# Designing a nanobody against a UPF0102 protein

The target is UPF0102 protein SAMN05216518_1239 from Bacteroidota, possibly one domain of it: MAEHNRIGNEGEDAAVDYLVRLGYDILHRNWRFGHYELDIVAYDPDDKKVAVIEVKTRSTIDFGNPEDAVTEGKIRRIVSATDAYINEYDVDEDVRFDVMSVVKSSDSGWKICHIKDAFFPPLWE

The starting binder is a 118-residue nanobody: EVQLVESGGGLVQAGGSLRLSCAASGSPLRIISRRWYRQAPGKQRELVASISDRGVIIYVDSVKGRFTISRDNAENTLYLQMNSLKPEDTAVYYCWDRVKDGGIGEYWGQGTQVTVSS

Modelled complex:
Amino acid sequence: MAEHNRIGNEGEDAAVDYLVRLGYDILHRNWRFGHYELDIVAYDPDDKKVAVIEVKTRSTIDFGNPEDAVTEGKIRRIVSATDAYINEYDVDEDVRFDVMSVVKSSDSGWKICHIKDAFFPPLWE
Amino acid sequence: EVQLVESGGGLVQAGGSLRLSCAASGSPLRIISRRWYRQAPGKQRELVASISDRGVIIYVDSVKGRFTISRDNAENTLYLQMNSLKPEDTAVYYCWDRVKDGGIGEYWGQGTQVTVSS
């Protein structure tokens, strides 16, 4: 239980470090609105978009597997929380929804897959 | 247009402290992110610390526990409190802002020299 939570926290830190090295501004982490939570909200300076990033920490799974996909229910929760975020902080940049899969490969190493535009709000289908 | 002016650099002995300031001036601004960078002779410029407009603070490992980034939004001033200084902290320190004013731009200060003697 404690090690599972520690690995999850360390995985999110690794994702943040990865994004920072790419020049992203980390705007929020673990932002809460009611029962909803956004893992990472960041600004992508190359695309000029606000990225809402769901972080999935895995033990040993190939990146791009179907189980890395965010469920429809989770997508609806993320989109609802993002609407609240946009209103709270007057976000007028285009918003993108990403997934980062993070796998611990050694005591100090991480394997990271960053999937831009991993999902869209259901109304955009 | 945004202008950034650093101050507070100087010569200090190892173990000492300095406080850097960066005053931002220009048009009314939405500052998205503010950062301190440093560049030692012969090395690439590197991030030291950042603070977002929503208060998310990031430090590089080499300065964690010794440096503190802070801001005064009323004065548009960014600070870097540097404690327990080491010779390897010797560098030109630059402030940097990402600003939204019709579009998104990046602005650099001129830099301030920090020299830590052993």
């Amino acid at each position: 239980m404690a090690e599972h939570n520690r690995i999850g926290n360390e995985g999110e830190d690794a994702a943040v470090d990865y994004l920072v090295r790419l020049g992203y501004d980390i705007l929020h982490r673990n932002w809460r609105f009611g029962h909803y939570e956004l893992d990472i909200v960041a600004y992508d300076p190359d695309d000029k978009k606000v990225a809402v990033i769901e972080v999935k920490t895995r033990s040993t799974i190939d990146f791009g597997n179907p189980e890395d996909a965010v469920t429809e229910g989770k997508i609806r929760r993320i989109v609802s929380a993002t609407d609240a975020y946009i209103n709270e902080y007057d976000v007028d940049e285009d918003v993108r929804f990403d997934v980062m899969s993070v796998v611990k490969s050694s005591d100090s190493g991480w394997k990271i897959c960053h999937i831009k535009d991993a999902f869209f709000p259901p109304l955009w289908e | 247009e945004v202008q950034l002016v650093e101050s507070g650099g100087g010569l200090v002995q190892a173990g000492g402290s300095l406080r850097l300031s960066c005053a931002a001036s220009g048009s009314p601004l939405r500052i998205i992110s503010r950062r301190w960078y440093r560049q030692a002779p012969g090395k690439q410029r590197e991030l030291v610390a950042s603070i977002s407009d929503r208060g998310v603070i990031i430090y590089v490992d080499s300065v964690k526990g010794r440096f503190t980034i802070s801001r005064d939004n009323a004065e548009n001033t960014l600070y870097l409190q540097m404690n327990s200084l080491k010779p390897e902290d010797t560098a030109v320190y630059y402030c940097w802002d990402r600003v939204k004013d019709g579009g998104i731009g990046e602005y650099w200060g001129q830099g301030t020299q920090v020299t830590v003697s052993s």

The site spans the target's strand residues D25 to H28 and Y43, helix residues V16, V20, Y85 and Y89, and loop residues G23, Y24, P45, D92 and E93. Numbering is sequential along each chain, without an antibody scheme. All structures and binding effects here are computed estimates, not measurements. Each variant is built on, and compared with, the best design so far, and all substitutions are in the binder.

## 1. I32T, D53Q, R98G

Q: Is the predicted effect of I32T, D53Q and R98G on affinity positive, negative, or null?

A: Strongly negative, with no reliable binding pose. Binder I32 and D53 only graze the target, whereas R98 in CDR3 forms a salt bridge with target D25 and lies against Y43 and P45. Losing that side chain is the likeliest cause, though it is not tested alone.

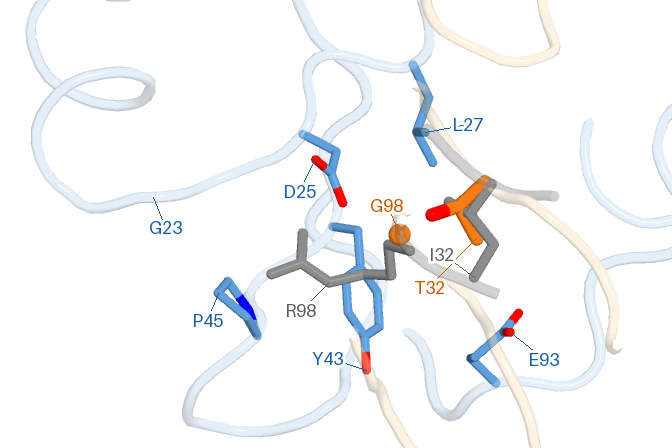
R98G and I32T overlaid on the earlier pose near target D25, Y43 and P45, with old side chains gray, new ones orange and target residues blue. Here and below, any dashes link polar atoms that lie close in one sampled model; only those that persist from model to model count as bonds in the text.

## 2. I104V

Q: Is the I104V variant predicted to strengthen or weaken binding?

A: Neither; predicted binding stays about the same, and I104 is kept. Both side chains rest against target Y43 from CDR3, so isoleucine's extra carbon seems dispensable.

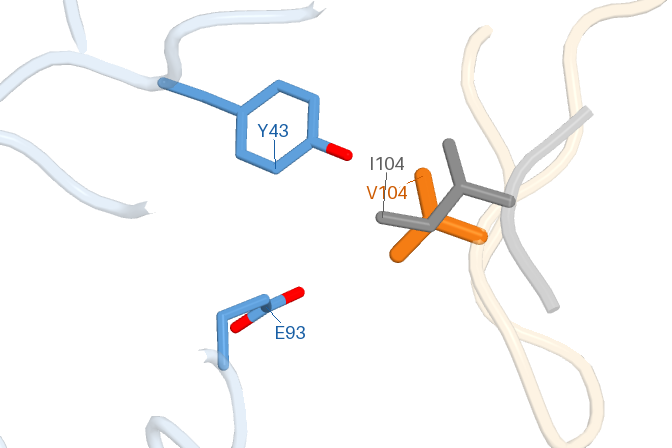
I104V beside target Y43 and E93.

## 3. R35P, S52E, D53F

Q: Does the R35P, S52E, D53F variant gain or lose predicted affinity?

A: It loses heavily, and its placement becomes uncertain. Binder R35 in CDR1 pairs with target D25 and hydrogen-bonds to the G23 backbone, which proline cannot do. In CDR2, glutamate may crowd the spot where the small S52 bonds to the backbone of target L27.

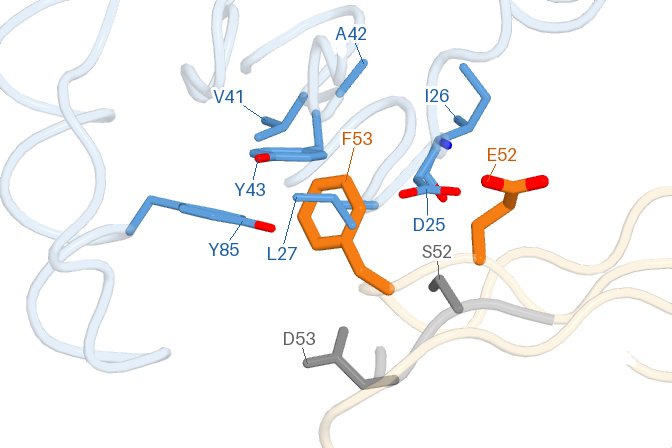
S52E and D53F overlaid on the earlier pose near target D25, I26 and L27.

## 4. R35E

Q: Is the modelled effect of R35E positive, negative, or null?

A: Strongly negative; this substitution alone leaves no dependable pose. Glutamate cannot donate arginine's hydrogen bond to the target G23 backbone, and it probably turns attraction to target D25 into repulsion.

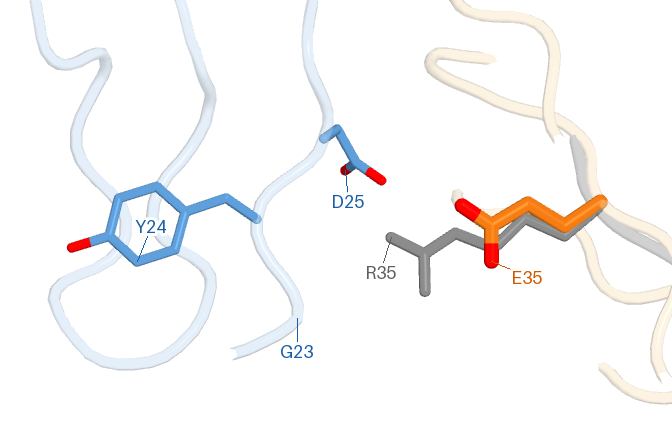
R35E overlaid on the earlier pose near target G23, Y24 and D25.

## 5. L29S, S33A, V56T

Q: Are L29S, S33A and V56T predicted to strengthen or weaken binding?

A: To strengthen it, making this the best design so far. In CDR2, T56 stays against target I26 and trades valine's contacts with L27 and H28 for a hydrogen bond to the L27 backbone. Threonine resembles valine in shape but carries a hydroxyl, which plausibly suits an exposed strand edge. In CDR1, A33 still touches target D25 without serine's hydrogen bond, and position 29 makes no lasting contact. No single substitution can be credited.

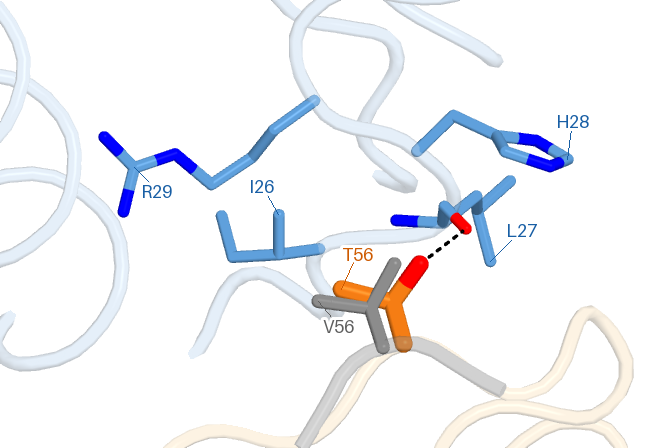
V56T beside target I26, L27 and H28.

## 6. I32V, D53T, I58F

Q: Does the I32V, D53T, I58F variant gain or lose computed affinity?

A: It loses a great deal, with no trustworthy pose. Binder positions 32 and 53 are marginal contacts at this stage, while I58 in CDR2 sits against target I26. A rigid aromatic ring may fit poorly there.

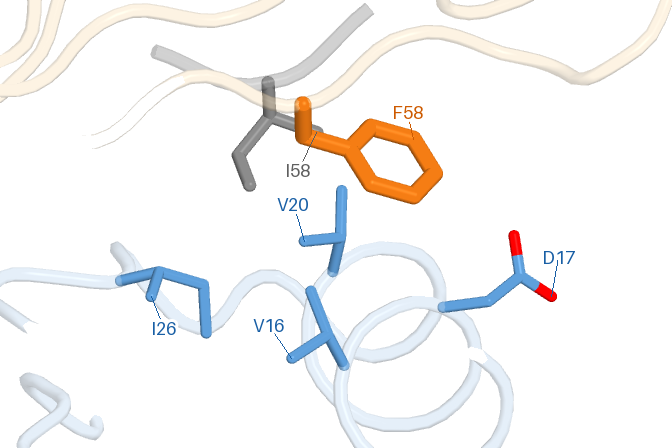
I58F near target V16, V20 and I26.

## 7. P28T, T56V, I58L

Q: Is the predicted effect of P28T, T56V and I58L positive, negative, or null?

A: Strongly negative. Returning to V56 removes the hydrogen bond to the target L27 backbone. Binder L58 touches target V16 as well as I26, and position 28 stays out of contact. The interface also shifts: binder R98 leaves target Y43 and takes over R35's bond to the G23 backbone, while I104 reaches target K48. The result fits a useful role for T56 without isolating it.

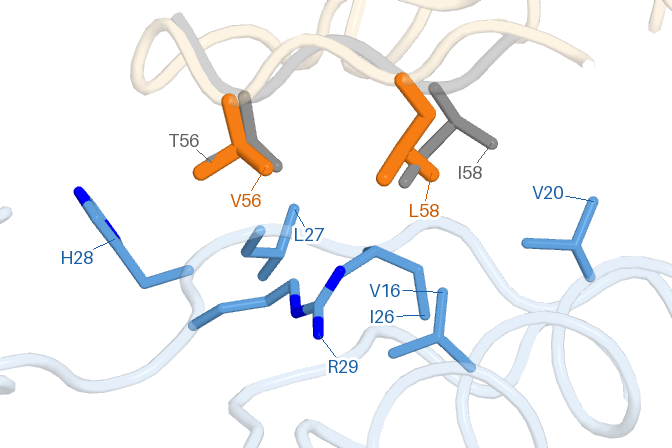
T56V and I58L near target V16, I26, L27 and H28.

## 8. R54F, G103D, I104V

Q: Are R54F, G103D and I104V expected to strengthen or weaken binding?

A: To strengthen it, and all three are carried forward. F54 in CDR2 gives up arginine's hydrogen bond to target Y85 but keeps the contacts with L27, H28 and Y89, a largely nonpolar, aromatic patch that should suit a phenyl ring. Binder position 103 makes no persistent contact, and I104V was neutral alone, so F54 is the probable contributor.

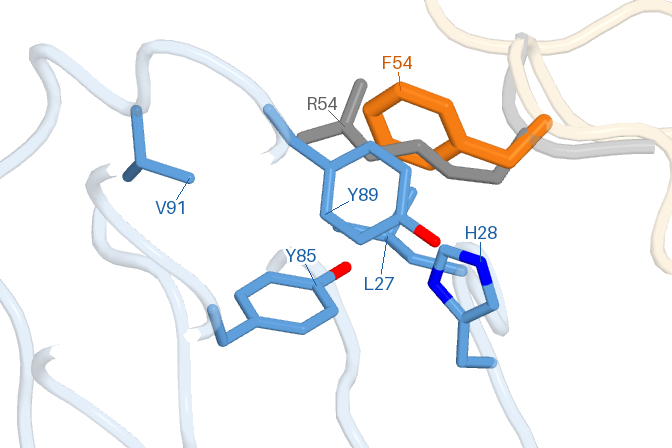
R54F among target L27, H28, Y85 and Y89.

## 9. F54W, I58R, K100N

Q: Does the F54W, I58R, K100N variant gain or lose predicted affinity?

A: It loses heavily. Binder W54 touches the same residues as F54. R58 leaves target I26, contacting V20 and forming a salt bridge with D17. In CDR3, N100 replaces lysine's salt bridges to target D92 and E93 with a hydrogen bond to E93. The new charge pair apparently cannot offset the other changes.

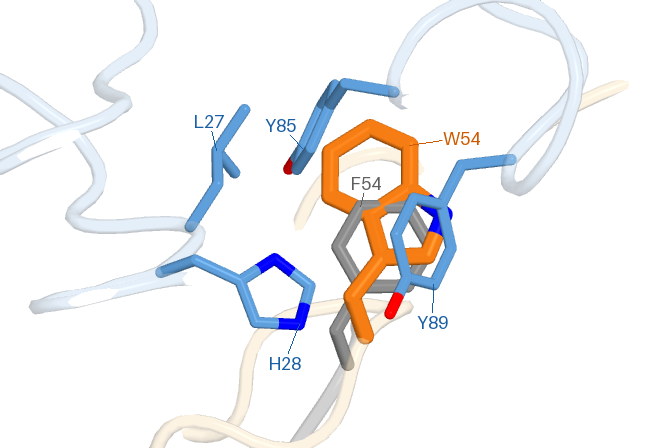
F54W among target L27, H28, Y85 and Y89.

## 10. S52Y, F54W, I58A

Q: Is the computed effect of S52Y, F54W and I58A positive, negative, or null?

A: Strongly negative, and the pose is unresolved. Binder S52 bonds to the backbone of target I26 and L27, where tyrosine probably lacks room. Alanine offers less surface than I58 to target I26, and the larger W54 may contribute too.

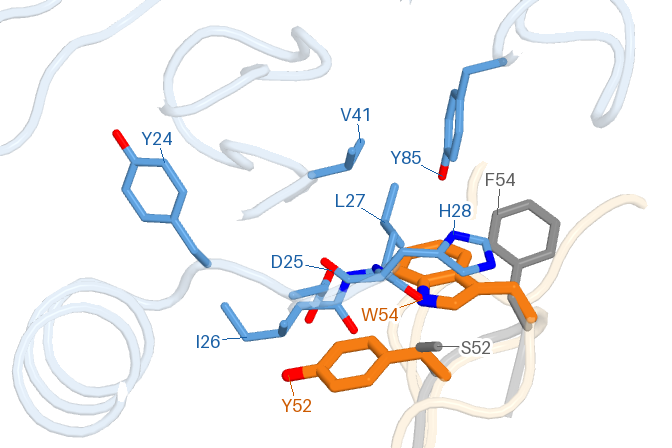
F54W and S52Y overlaid on the earlier pose near target I26, L27 and H28.

## 11. D53E

Q: Is the D53E variant predicted to strengthen or weaken binding?

A: To strengthen it, so it becomes the best design so far. In CDR2, D53 has no steady contact, and the longer glutamate just brushes target L27. So light a touch does not explain the gain.

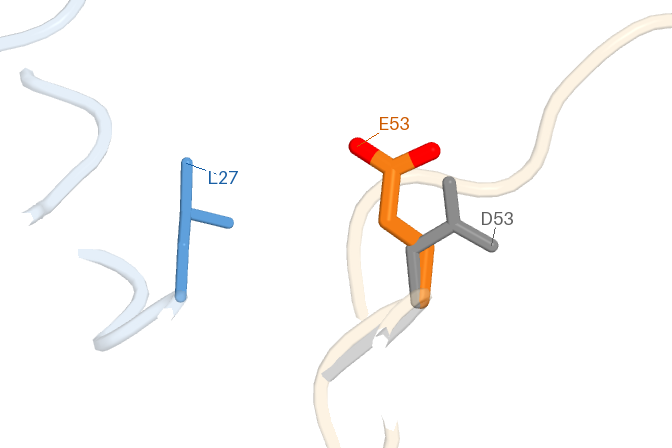
D53E beside target L27.

## 12. I32D, F54W, D103Y

Q: Does the I32D, F54W, D103Y variant gain or lose modelled affinity?

A: It loses a great deal, with no credible pose. Binder I32 now nestles against target D25 and Y43, so aspartate would remove a nonpolar contact and bring like charges together. The accompanying changes, at the aromatic patch and the noncontacting position 103, leave the cause uncertain.

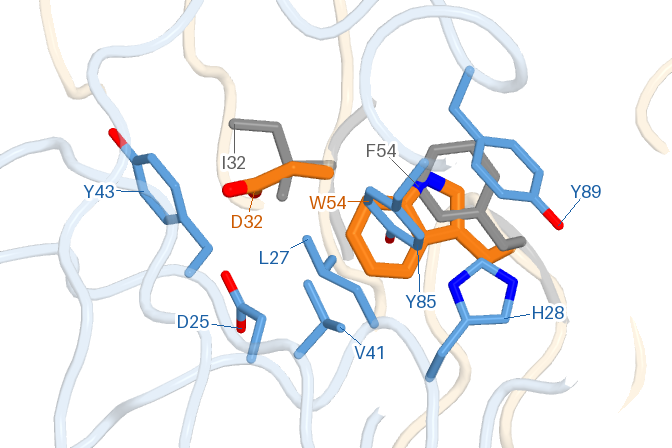
F54W and I32D overlaid on the earlier pose near target D25, L27, Y43 and Y89.

## 13. R35Q, F54V, D103Y

Q: Is the predicted effect of R35Q, F54V and D103Y positive, negative, or null?

A: Strongly negative, without a settled pose. Binder R35 bonds to the backbone of target G23 and Y24 and pairs with D25. Glutamine can donate hydrogen bonds but lacks the charge, and valine would cover less of the target's aromatic patch than F54.

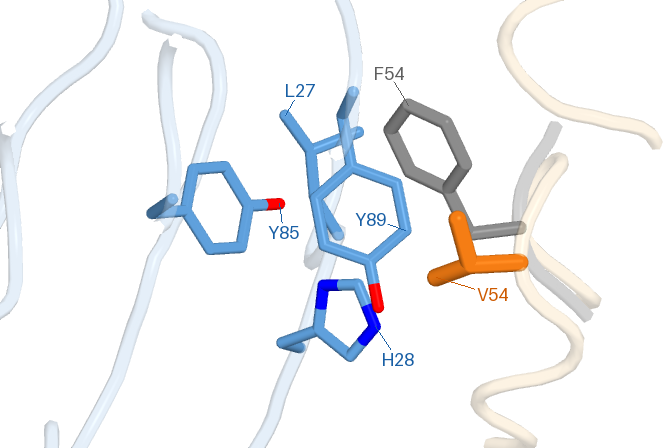
F54V near target L27, H28 and Y89.

## 14. R35Y, F54S, K100Y

Q: Are R35Y, F54S and K100Y predicted to strengthen or weaken binding?

A: To weaken it sharply, leaving no reliable placement. The tyrosines remove the positive charges facing target D25, D92 and E93, while serine removes the ring against target L27, H28 and Y89. Any of these losses could matter.

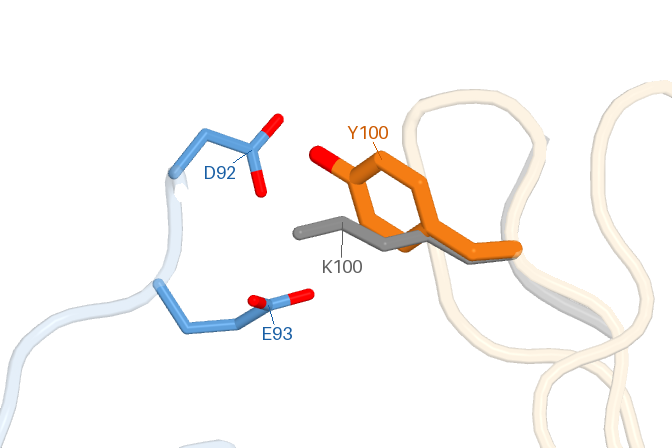
K100Y overlaid on the earlier pose near target D92 and E93.

## 15. R35N, S52I, F54I

Q: Does the R35N, S52I, F54I variant gain or lose expected affinity?

A: It loses heavily, and the pose is again uncertain. Asparagine is short and neutral, so it cannot form the salt bridge with target D25. Binder I52 has no hydroxyl for the target L27 backbone, and I54 is nonpolar but lacks a flat ring.

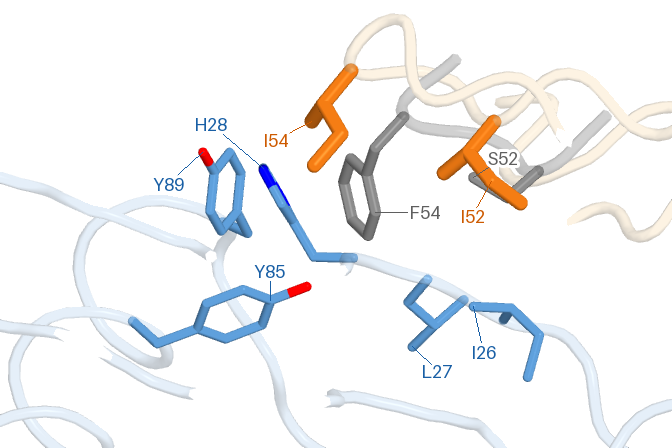
F54I and S52I near target I26, L27, H28 and Y89.

## 16. R30T, I58L, R98Y

Q: Is the modelled effect of R30T, I58L and R98Y positive, negative, or null?

A: Strongly negative, with no dependable pose. Binder R30 in CDR1 pairs with target D92 and E93, and R98 with D25, so both acidic regions lose a partner. Leucine may also fit target V20 and I26 differently from I58.

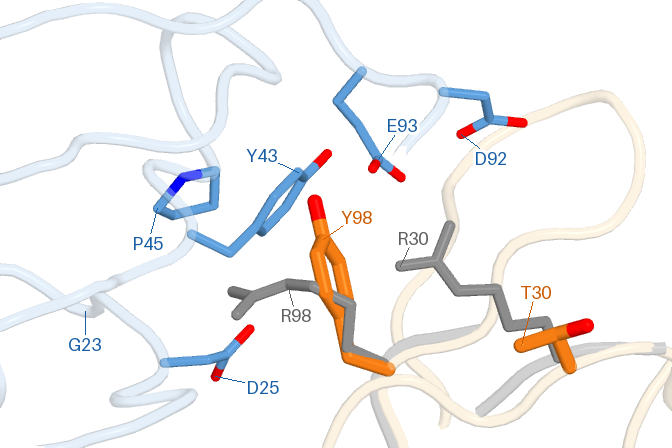
R98Y and R30T overlaid on the earlier pose near target D25, Y43, D92 and E93.

## 17. D103Q

Q: Is the D103Q variant predicted to strengthen or weaken binding?

A: Neither; predicted binding is about the same, and D103 stays. Neither side chain holds a contact from this CDR3 position, so its charge seems unimportant.

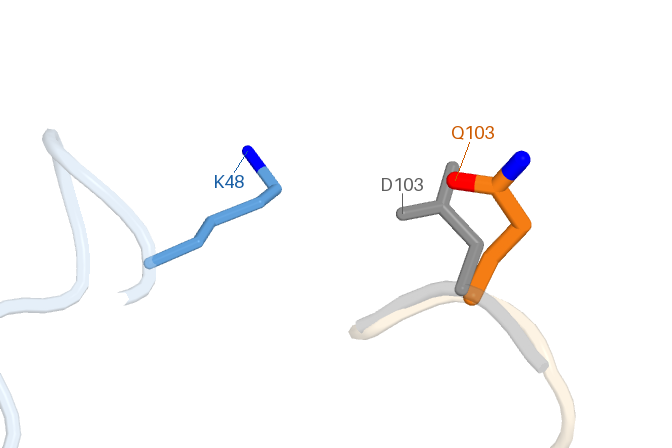
D103Q near target K48.

## What this target wants

The best design overall is variant 11, which carries L29S, S33A, D53E, R54F, V56T, G103D and I104V: EVQLVESGGGLVQAGGSLRLSCAASGSPSRIIARRWYRQAPGKQRELVASISEFGTIIYVDSVKGRFTISRDNAENTLYLQMNSLKPEDTAVYYCWDRVKDGDVGEYWGQGTQVTVSS

Its predicted binding is far better than the starting design's, and its interface is modelled with confidence.

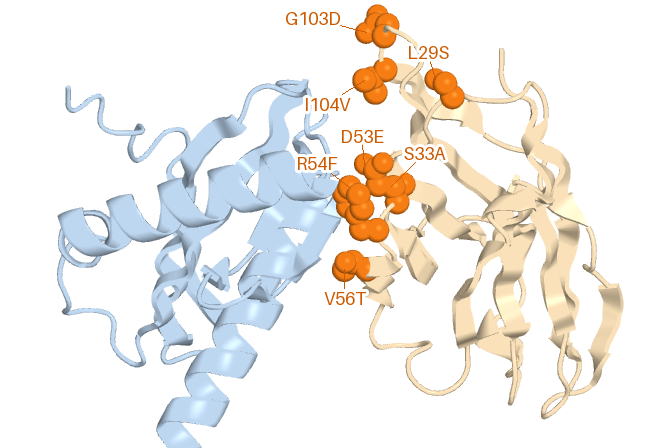
The final complex, with the target pale blue, the binder pale orange and changed side chains as orange spheres.

The predictions favor positive charges facing the target's acidic residues: binder R35 and R98 at D25, and binder R30 and K100 at D92 and E93. The evidence is clearest for R35, the only one substituted alone.

Along the target's I26 to L27 backbone, they favor small hydroxyl side chains, binder S52 and T56. For nonpolar contact, they favor binder F54 against target L27, H28 and Y89, I58 against V20 and I26, and I32 against D25 and Y43. Binder E53 helps for unclear reasons, while positions 103 and 104 tolerate the modest changes tried alone.

The predictions argue against removing those positive charges, placing acids near target D25, enlarging binder S52, or replacing F54 or I58. Most of these warnings come from combined substitutions, so each position's share remains an inference.